# Reading an antibody interface on a Bacillus ArsR family regulator

The surface this antibody Fv covers on its target, an ArsR family transcriptional regulator from Bacillus, has three parts: a polar stretch running from a helix into a loop, an acidic helix face, and strands that display aromatic side chains.

Target sequence: MLNDNVIKFKALADETRLKILYEISQNNRLCVSDLQEIFKMPQSKMSYHLKLLLSSKIITKHNQAQWSFYEVNHEEIKKLVSPAVYEMLIKRAVESK

Starting design: VH: QVQLQESGPGLVKPSETLSLTCTVSGFDLSLAFLHWVRQAPGKGLEWLGVIDGDGNTLYNTPFTSRLTISVDTSKNQFSLKLSSVTAADTAVYYCARELAQAQEHWGQGTLVTVSS VL: EIVLTQSPDFQSVTPKEKVTITCRASQSVSTDLHWYQQKPDQSPKLLIKHASTLLSGIPSRFSGSGSGTDFTLTINSLEAEDAATYYCQQTLFGLTTFGQGTKLEIK

Here is the predicted structure of the unmutated complex.
């Protein structure tokens, strides 16, 4: 339990990975090509971040035909953080104008 | 700035192959999803298929036997071939670029008429 | 195949009135539903993605709502330039489909 949560918090402790998580949440699911285009990032660098988010189970990977899509694992995040922090990470509902 | 432009012959004879090209700019072709969508005169939008930058395709079921979509990254071009055309294939043909599931950028469309 | 049924097929409306267009999916598409506007002799234009996200540059009188099977596009104060055909599109994994369209005319 504690070790699992440390892995999840380490995956979230990066500004780029928080932005990736947010973009996936706002678009329901994204493939690696979508993320590379949105972030203007080479595949190897994006794959590094996705590997960290996947291994922590913060996101999940689903295959359709030849394409792989990433989705936010909302239930795992809700177990890890308060509702207020969850809204900030996923929906930015508390973001001031 | 993202731009897409369809080109090809405006008239095709029945039983022949309809061949169109979409020339693109302003985005990385190797990361792109390109859709072909058509619209018969006075009718709704009909999705034909999608191709990614590596050439992987998915076609709408009624078209799987007649449709070929391809990509040439050296020319910044996507192509559509529809074989054995009939008058029912008369339509405006659009190419559209997808980002994050939705077609945000569309070409102007090109009318293809199938007639003797 | 996921079938999208729009209502109404056609509507003649008075400027400045509120217009509601519905899109019903034959099975749940979550929020993977998008709205397009097509004016005569023009390409489709994406208005709303993921059910409710208004694209940059689209007037705030347009809004979208819904999830699952029932979706709504709303124009709060119709303007003459909004005379167009509106399409919903689902993009849940696999084959994408469009609704049959809803044509709006100005009285």
């Amino acid at each position: 339990m504690l070790n699992d949560n440390v892995i999840k918090f380490k995956a979230l402790a990066d500004e780029t990975r928080l932005k990736i998580l947010y973009e996936i949440s706002q678009n329901n699911r994204l493939c690696v090509s979508d993320l590379q285009e949105i972030f203007k990032m080479p595949q190897s660098k994006m794959s590094y971040h996705l590997k960290l988010l996947l291994s922590s189970k913060i996101i999940t990977k689903h295959n359709q035909a030849q394409w792989s899509f990433y989705e936010v694992n909302h239930e795992e995040i809700k177990k890890l953080v308060s509702p207020a922090v969850y809204e900030m990470l996923i929906k930015r509902a508390v973001e001031s104008k | 700035q993202v731009q897409l432009q369809e080109s090809g012959p405006g008239l095709v004879k029945p039983s022949e192959t309809l061949s169109l090209t979409c020339t693109v700019s302003g985005f990385d072709l190797s990361l792109a999803f390109l859709h072909w969508v058509r619209q018969a005169p006075g009718k709704g939008l009909e999705w034909l298929g999608v191709i990614d930058g590596d050439g992987n395709t998915l076609y709408n079921t009624p078209f799987t036997s007649r449709l070929t979509i391809s990509v040439d990254t050296s020319k910044n071009q996507f192509s559509l071939k529809l074989s054995s055309v009939t008058a029912a294939d008369t339509a405006v043909y659009y190419c559209a670029r997808e980002l994050a599931q939705a077609q945000e950028h569309w070409g102007q469309g090109t009318l293809v008429t199938v007639s003797s | 195949e996921i079938v999208l049924t729009q209502s109404p097929d056609f509507q003649s409306v008075t400027p400045k009135e509120k217009v509601t267009i519905t899109c019903r999916a034959s099975q749940s598409v979550s929020t993977d539903l998008h709205w397009y506007q097509q004016k005569p002799d023009q390409s489709p234009k994406l208005l709303i993605k993921h059910a409710s996200t208004l694209l940059s540059g689209i007037p705030s009188r347009f809004s979208g709502s819904g999830s699952g099977t029932d979706f709504t596009l709303t124009i709060n104060s119709l303007e003459a330039e909004d005379a167009a055909t509106y399409y919903c599109q689902q993009t849940l994994f696999g084959l994408t489909t469009f609704g049959q369209g809803t044509k709006l005319e100005i009285k």

Antibody residues are marked HC (heavy chain) or LC (light chain), and unmarked residues belong to the target. Numbering is sequential along each chain. All structures and outcomes here are computed predictions, and none has been checked by experiment.

At the start, LC Thr31, LC Asp32, LC His50 and HC Gln101 hydrogen-bond to the polar stretch, Asn27 to Arg29. HC Leu31, HC Arg97 and HC Leu99 meet the acidic helix at Glu37, while HC Phe33 and CDR-H2 gather around the strand residue Trp67. Each candidate is built on, and compared with, the best design so far, called the baseline.

## Candidate 1

Incorporating aspartate in place of LC Thr91 and asparagine in place of LC Gly94 is predicted to reduce affinity sharply. The original CDR-L3 residues only graze Arg29 and Gln64, respectively. The variant cannot be placed reliably on the target, and those slight contacts do not explain why.

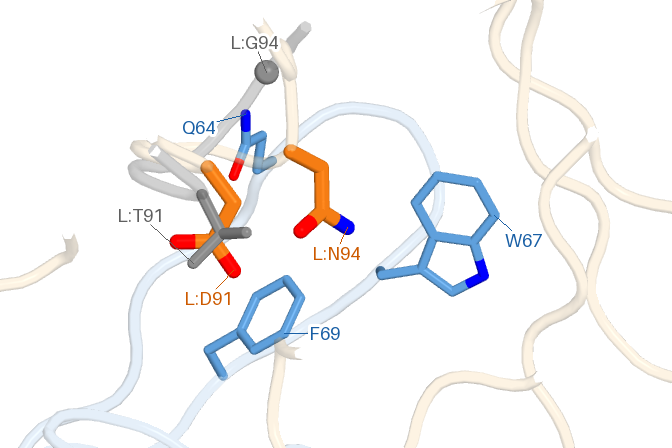
Aspartate in place of LC Thr91 and asparagine in place of LC Gly94, with old side chains gray, new ones orange, and target Gln64, Trp67 and Phe69 blue. Dashes in these pictures mark polar contacts in a single prediction; some don't hold up in repeat predictions, and the text doesn't count them.

## Candidate 2

Phenylalanine in place of HC Asn56: a much worse predicted binder. The CDR-H2 asparagine rests against Trp67, and no dependable complex emerges with phenylalanine. Aromatic rings often pair well, but this site may lack room for another.

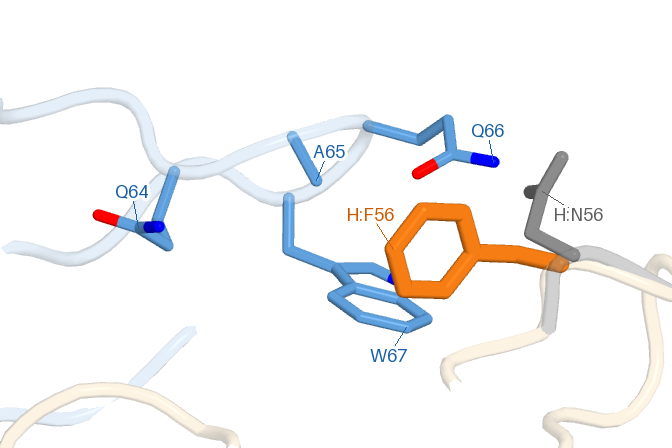
Phenylalanine in place of HC Asn56, overlaid on the baseline pose near target Gln64, Gln66 and Trp67.

## Candidate 3

Tyrosine in place of LC Asp32 is expected to be highly detrimental to binding relative to the baseline. The CDR-L1 aspartate hydrogen-bonds to Asn28 and forms a salt bridge with Arg29. The variant's placement is uncertain, but a bulky, neutral ring cannot supply that charge pairing, a plausible reason for the loss.

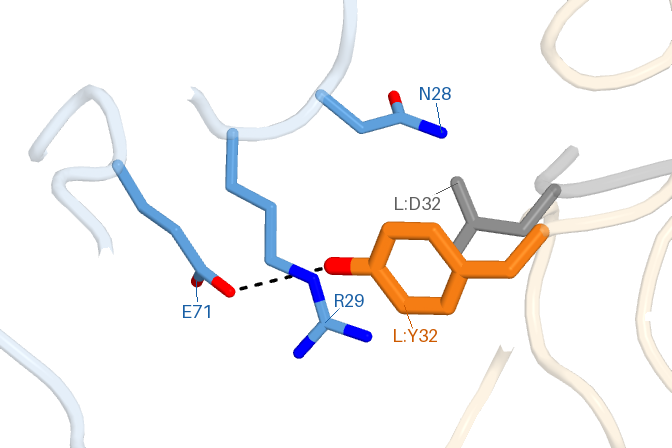
Tyrosine in place of LC Asp32, with target Asn28, Arg29 and Glu71.

## Candidate 4

The variant with threonine in place of HC Leu31 and valine in place of HC Asp52, modelled against the target, shows a large loss in affinity. The leucine lies across Ser33, Gln36 and Glu37, and the aspartate both touches and hydrogen-bonds to Trp67. No clear binding mode remains. Threonine's shorter reach or valine's nonpolar side chain could be responsible.

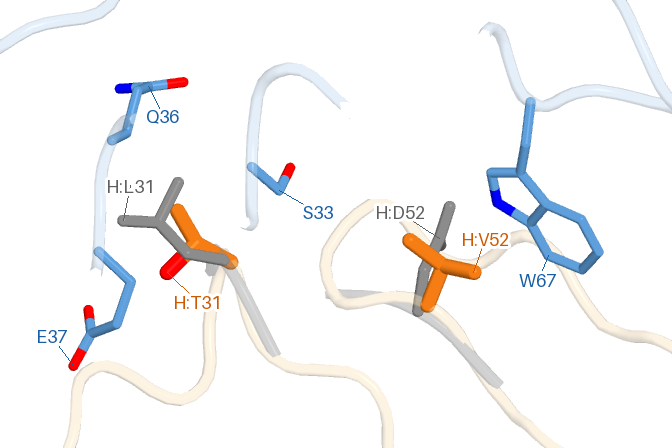
Threonine in place of HC Leu31 and valine in place of HC Asp52, overlaid on the baseline pose near target Ser33, Gln36, Glu37 and Trp67.

## Candidate 5

Incorporating tryptophan in place of HC Gln101 and threonine in place of LC Asp32 is predicted to lower affinity greatly. The CDR-H3 glutamine hydrogen-bonds to the backbone of Asn27 and Arg29 and to the Arg29 side chain. Both substitutions thus replace polar partners of Arg29, which may be why the model finds no convincing fit.

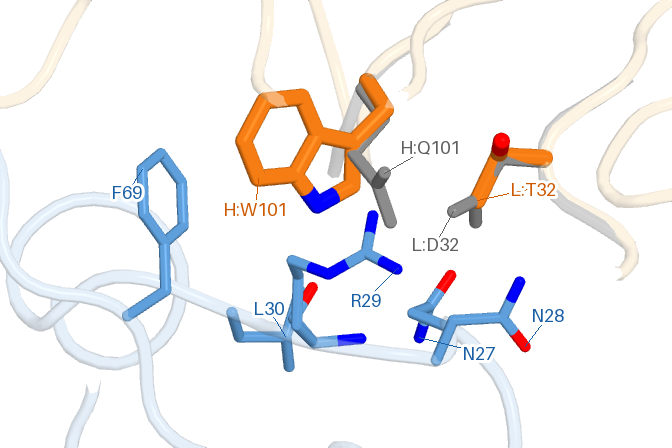
Tryptophan in place of HC Gln101 and threonine in place of LC Asp32, overlaid on the baseline pose near target Asn27, Asn28 and Arg29.

## Candidate 6

Aspartate in place of HC Phe33: a far weaker binder in the model. The CDR-H1 ring sits against Cys31 and Trp67, and without it the complex is poorly defined. A short, charged side chain probably covers this nonpolar patch badly and is costly to withdraw from water.

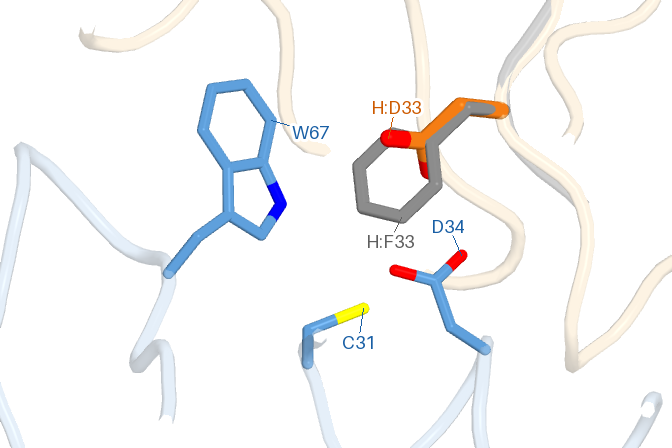
Aspartate in place of HC Phe33, overlaid on the baseline pose near target Cys31, Asp34 and Trp67.

## Candidate 7

Tyrosine in place of HC Arg97, leucine in place of LC His50 and glutamine in place of LC Phe93 are together expected to harm binding severely. The arginine forms a salt bridge with Glu37, the histidine hydrogen-bonds to Asn27, and the phenylalanine skims Gln64. Giving up the polar interactions may matter, but the variant has no trustworthy placement and the effects cannot be separated.

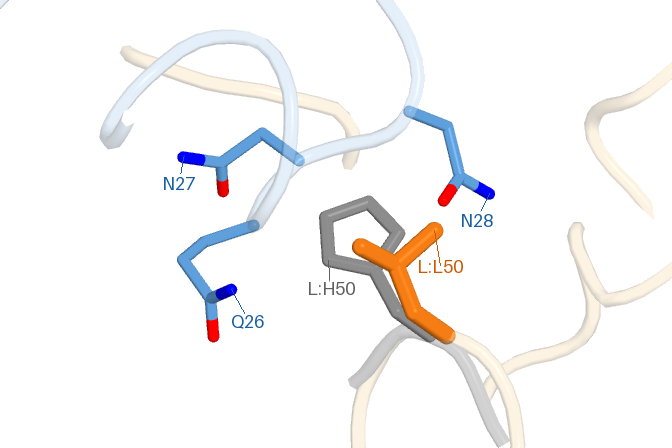
Leucine in place of LC His50, overlaid on the baseline pose near target Gln26, Asn27 and Asn28.

## Candidate 8

The variant with tyrosine in place of HC Phe33 and threonine in place of HC Leu99 shows a steep loss in computed affinity. How it would dock is unclear. Tyrosine's hydroxyl may fit poorly beside Cys31 and Trp67, or threonine may fail to reproduce the leucine's contact with Glu37.

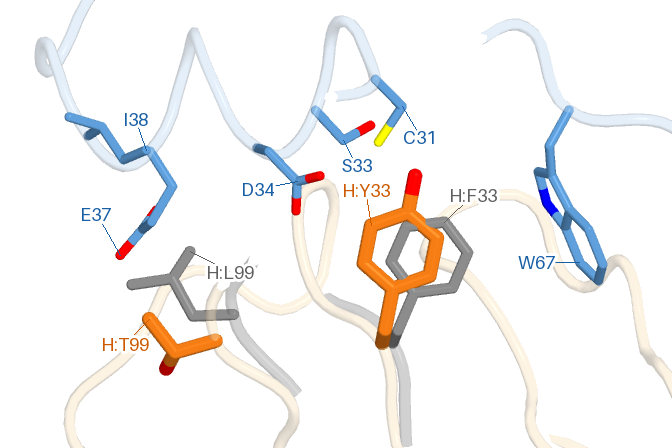
Tyrosine in place of HC Phe33 and threonine in place of HC Leu99, overlaid on the baseline pose near target Cys31, Glu37 and Trp67.

## Candidate 9

Incorporating methionine in place of HC Leu29 and isoleucine in place of LC Thr91 is predicted to boost affinity. Neither new residue contacts the target consistently, and of the old pair only the threonine brushes it, at Arg29. Elsewhere, HC Gln101 gains contact with Phe69 but loses hydrogen bonds to the Asn27 backbone and Arg29 side chain. These contacts do not readily explain the gain, which may reflect a change in loop shape. Both substitutions enter the baseline.

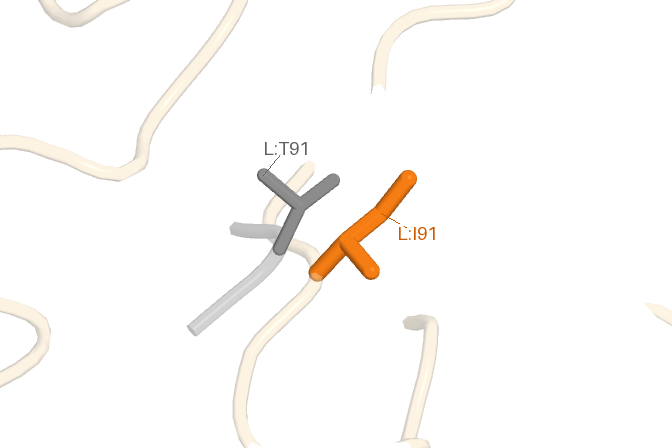
Isoleucine in place of LC Thr91, with no target residue close enough to draw.

## Candidate 10

Methionine in place of HC Phe33, histidine in place of HC Asn56 and glutamate in place of LC Asp32: a much poorer predicted binder. Methionine keeps contact with Trp67 but loses Cys31. The baseline asparagine now touches both Gln66 and Trp67, whereas histidine reaches only Gln66. Glutamate retains the Asn28 hydrogen bond but loses the Arg29 salt bridge, suggesting that length matters as well as charge. HC Thr57 also loses a backbone hydrogen bond to Gln66.

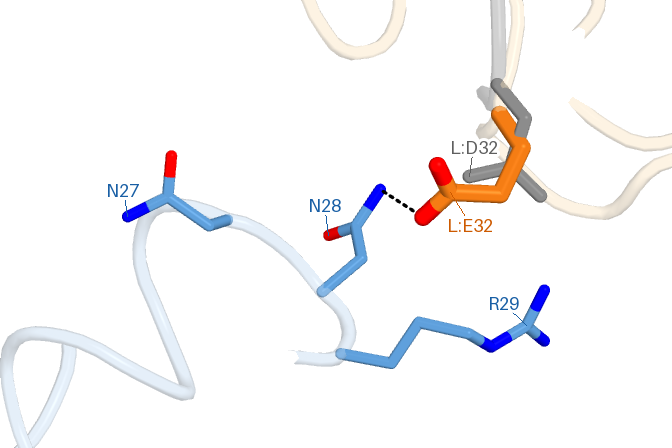
Glutamate in place of LC Asp32, with target Asn27, Asn28 and Arg29.

## Candidate 11

Glutamine in place of HC Phe33 and glutamate in place of LC Asp32 are expected to be strongly detrimental relative to the baseline. The model settles on no reliable complex. A polar amide may be a poor partner for Cys31 and Trp67, and the longer acid may again miss Arg29.

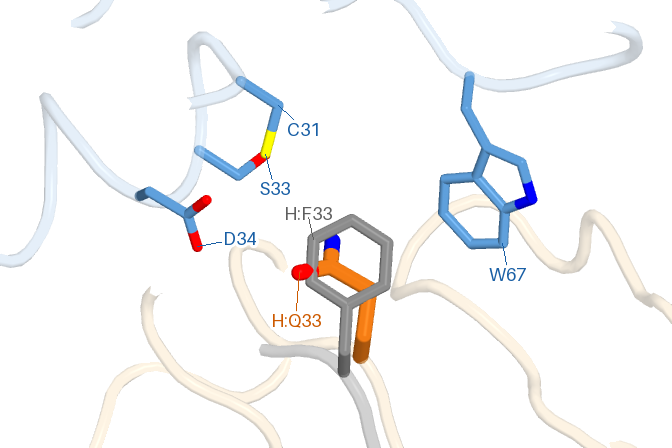
Glutamine in place of HC Phe33, with target Cys31, Ser33, Asp34 and Trp67.

## Candidate 12

The variant with asparagine in place of HC Leu31, modelled against the target, shows a large drop in affinity. Leucine spans Ser33, Gln36 and Glu37, while asparagine engages only Gln36, adding a hydrogen bond there. HC Gln101 also parts from Phe69, and LC His50 from Asn28. The new bond apparently cannot make up for broad coverage, since even a polar helix offers carbon atoms for leucine to lean on.

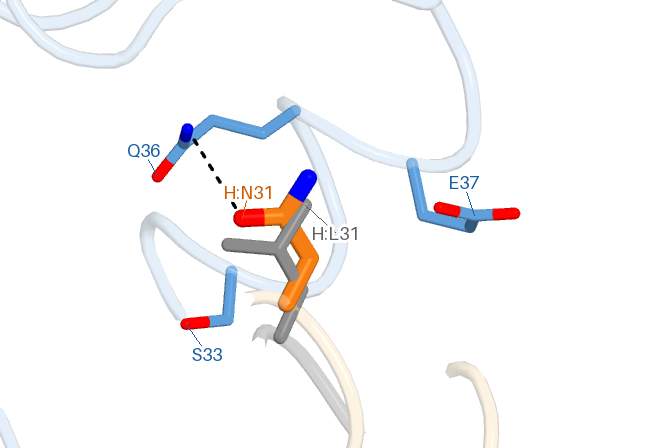
Asparagine in place of HC Leu31, with target Ser33, Gln36 and Glu37.

## Candidate 13

Incorporating isoleucine in place of HC Ala102 is predicted to raise affinity. Neither residue has a lasting contact with the target, and a hydrogen bond between LC Lys49 and Asn27 disappears, so the contacts leave the gain unexplained. The larger, branched side chain might steady CDR-H3. It is carried into the baseline.

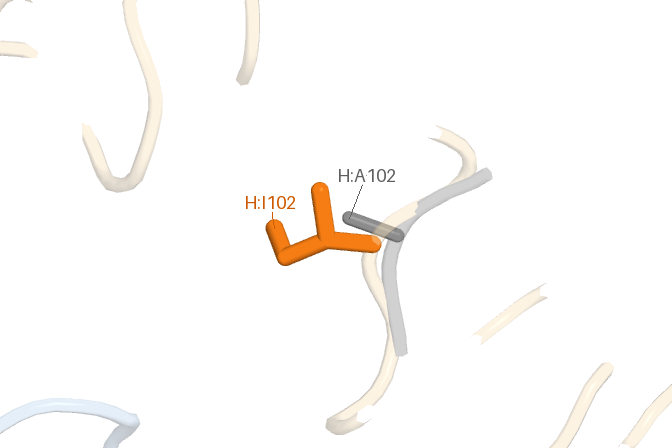
Isoleucine in place of HC Ala102, with no target residue near enough to show.

## Candidate 14

Isoleucine in place of LC Asp32 and glycine in place of LC Lys49: a far worse binder by prediction. Isoleucine lies against Asn28 and Arg29 but makes neither the hydrogen bond nor the salt bridge. Glycine removes the framework lysine's faint contact with Asn27. The missing polar interactions are a likely cause, consistent with candidate 3, though glycine may contribute.

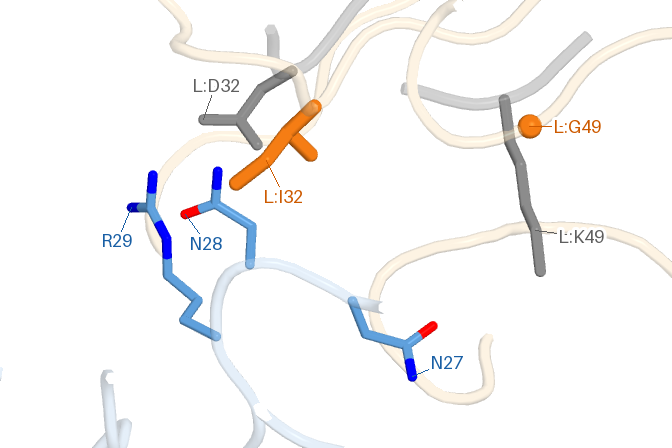
Isoleucine in place of LC Asp32 and glycine in place of LC Lys49, with target Asn27, Asn28 and Arg29.

## Candidate 15

Histidine in place of HC Arg97 and tyrosine in place of LC Leu92 are expected to leave binding far weaker than the baseline's. Tyrosine presses against Arg29, which leucine hardly reaches, and contacts with Trp67 and His62 appear elsewhere. However, histidine loses the Glu37 salt bridge, and HC Glu98 comes close to the similarly charged Asp34. Poorer charge matching at the acidic helix may outweigh the added packing.

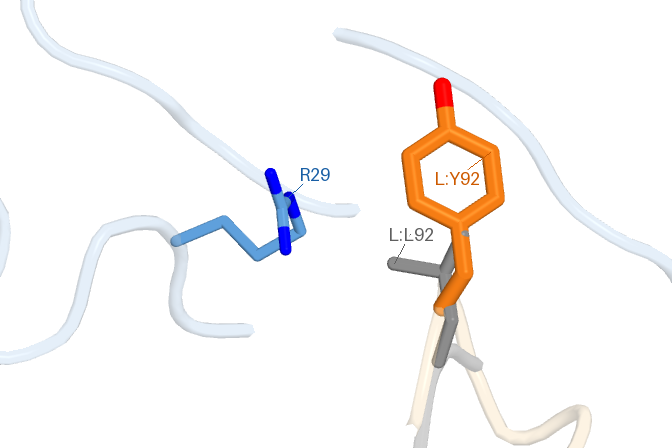
Tyrosine in place of LC Leu92, with target Arg29.

## Candidate 16

The variant with serine in place of HC Asp54, asparagine in place of HC Gln101 and methionine in place of LC Gly94 shows a gain in computed affinity. Asparagine trades the glutamine's packing against Arg29 and Phe69 for hydrogen bonds to the backbone of Asn27 and Arg29. Methionine reaches Trp67 and Phe69, where glycine makes no consistent contact. HC position 54 has no regular target partner before or after.

LC Asp32 and LC Phe93 gain some packing, while HC Leu99 and HC Ala100 lose some. A short amide beside exposed backbone and a flexible nonpolar chain over aromatic rings both make chemical sense, but neither is tested alone. All three substitutions join the baseline.

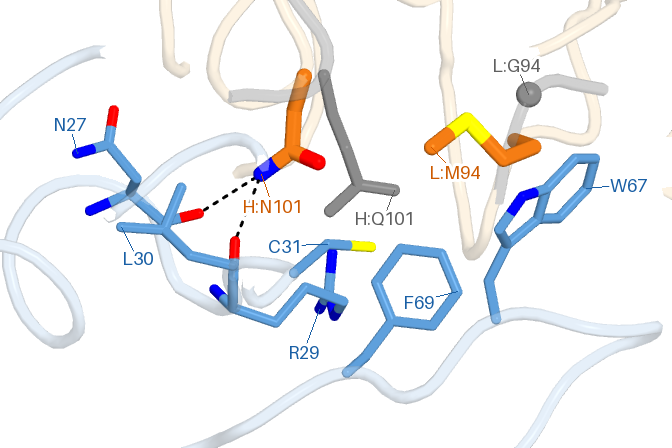
Asparagine in place of HC Gln101 and methionine in place of LC Gly94, with target Asn27, Arg29, Trp67 and Phe69.

## Candidate 17

Incorporating arginine in place of HC Asp28, asparagine in place of HC Phe33 and phenylalanine in place of HC Asn56 is predicted to cut affinity sharply. The aspartate lies at the edge of Glu37, where a positive charge could help, but no credible complex emerges. The other substitutions alter partners of Trp67 at positions already sensitive in candidates 2 and 6, so arginine's own effect is unknown.

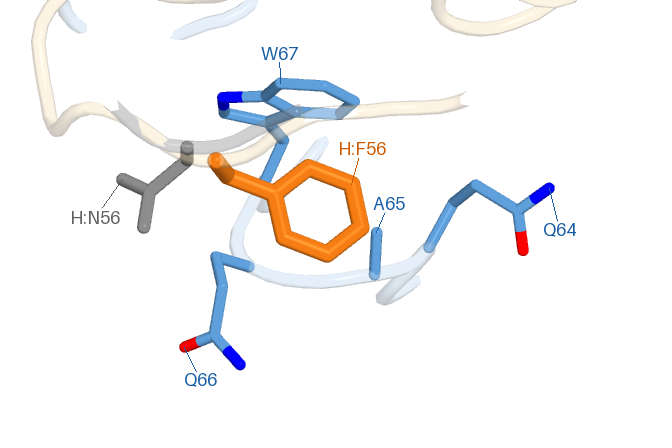
Phenylalanine in place of HC Asn56, overlaid on the baseline pose beside target Gln66 and Trp67.

## Candidate 18

Lysine in place of HC Leu99: essentially no change in predicted binding. Leucine rests on Glu37, whereas lysine only grazes Asp34 and Glu37 and forms no salt bridge. HC Leu58 gains contact with Gln64. Merely placing a positive charge near these acids seems insufficient, and the baseline keeps leucine.

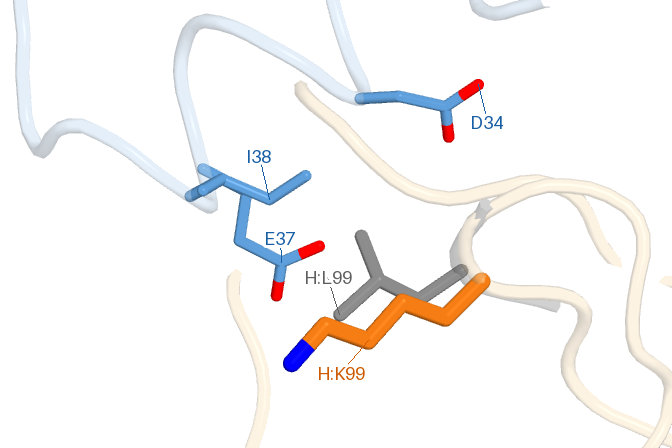
Lysine in place of HC Leu99, with target Asp34, Glu37 and Ile38.

## What this target wants from a binder

Candidate 16 is the best design overall, predicted to bind far better than the start. It carries HC Met29, HC Ser54, HC Asn101, HC Ile102, LC Ile91 and LC Met94.

Final design: VH: QVQLQESGPGLVKPSETLSLTCTVSGFDMSLAFLHWVRQAPGKGLEWLGVIDGSGNTLYNTPFTSRLTISVDTSKNQFSLKLSSVTAADTAVYYCARELANIQEHWGQGTLVTVSS VL: EIVLTQSPDFQSVTPKEKVTITCRASQSVSTDLHWYQQKPDQSPKLLIKHASTLLSGIPSRFSGSGSGTDFTLTINSLEAEDAATYYCQQILFMLTTFGQGTKLEIK

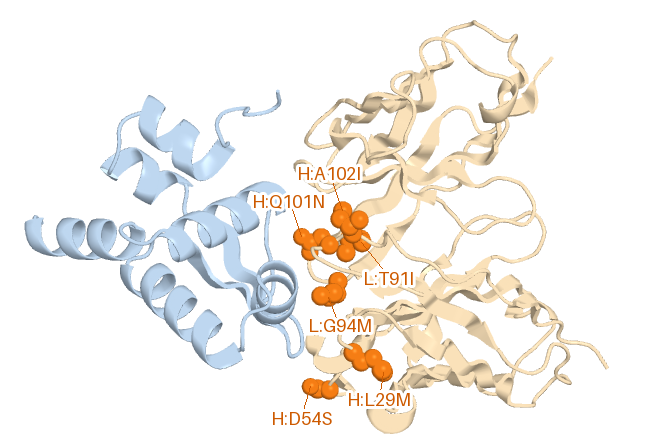
The whole final complex, with the target pale blue, the antibody pale orange, and side chains that differ from the start as orange spheres.

At the polar stretch, the predictions favor well-placed hydrogen-bonding groups. LC Asp32 supplies a short acid for Asn28 and Arg29, and every candidate replacing it fares far worse, including those with glutamate. LC Thr31, LC His50 and the amide of HC Asn101 complete the network.

Around Trp67, they favor nonpolar cover from HC Phe33, HC Val50 and HC Leu58, alongside the compact, polar HC Asp52 and HC Asn56. In the best design, LC Phe93 and LC Met94 extend that cover to Phe69.

On the acidic helix, they favor the broad packing of HC Leu31 and a salt bridge from HC Arg97 to Glu37, although that arginine is only ever replaced alongside other residues. HC position 99 accepts leucine or lysine. Away from direct contact, isoleucine is preferred over alanine at HC position 102.

The clearest changes to avoid, each unfavorable on its own in the predictions, are an acid at HC position 33, a short amide at HC position 31, and an aromatic ring at HC position 56 or LC position 32.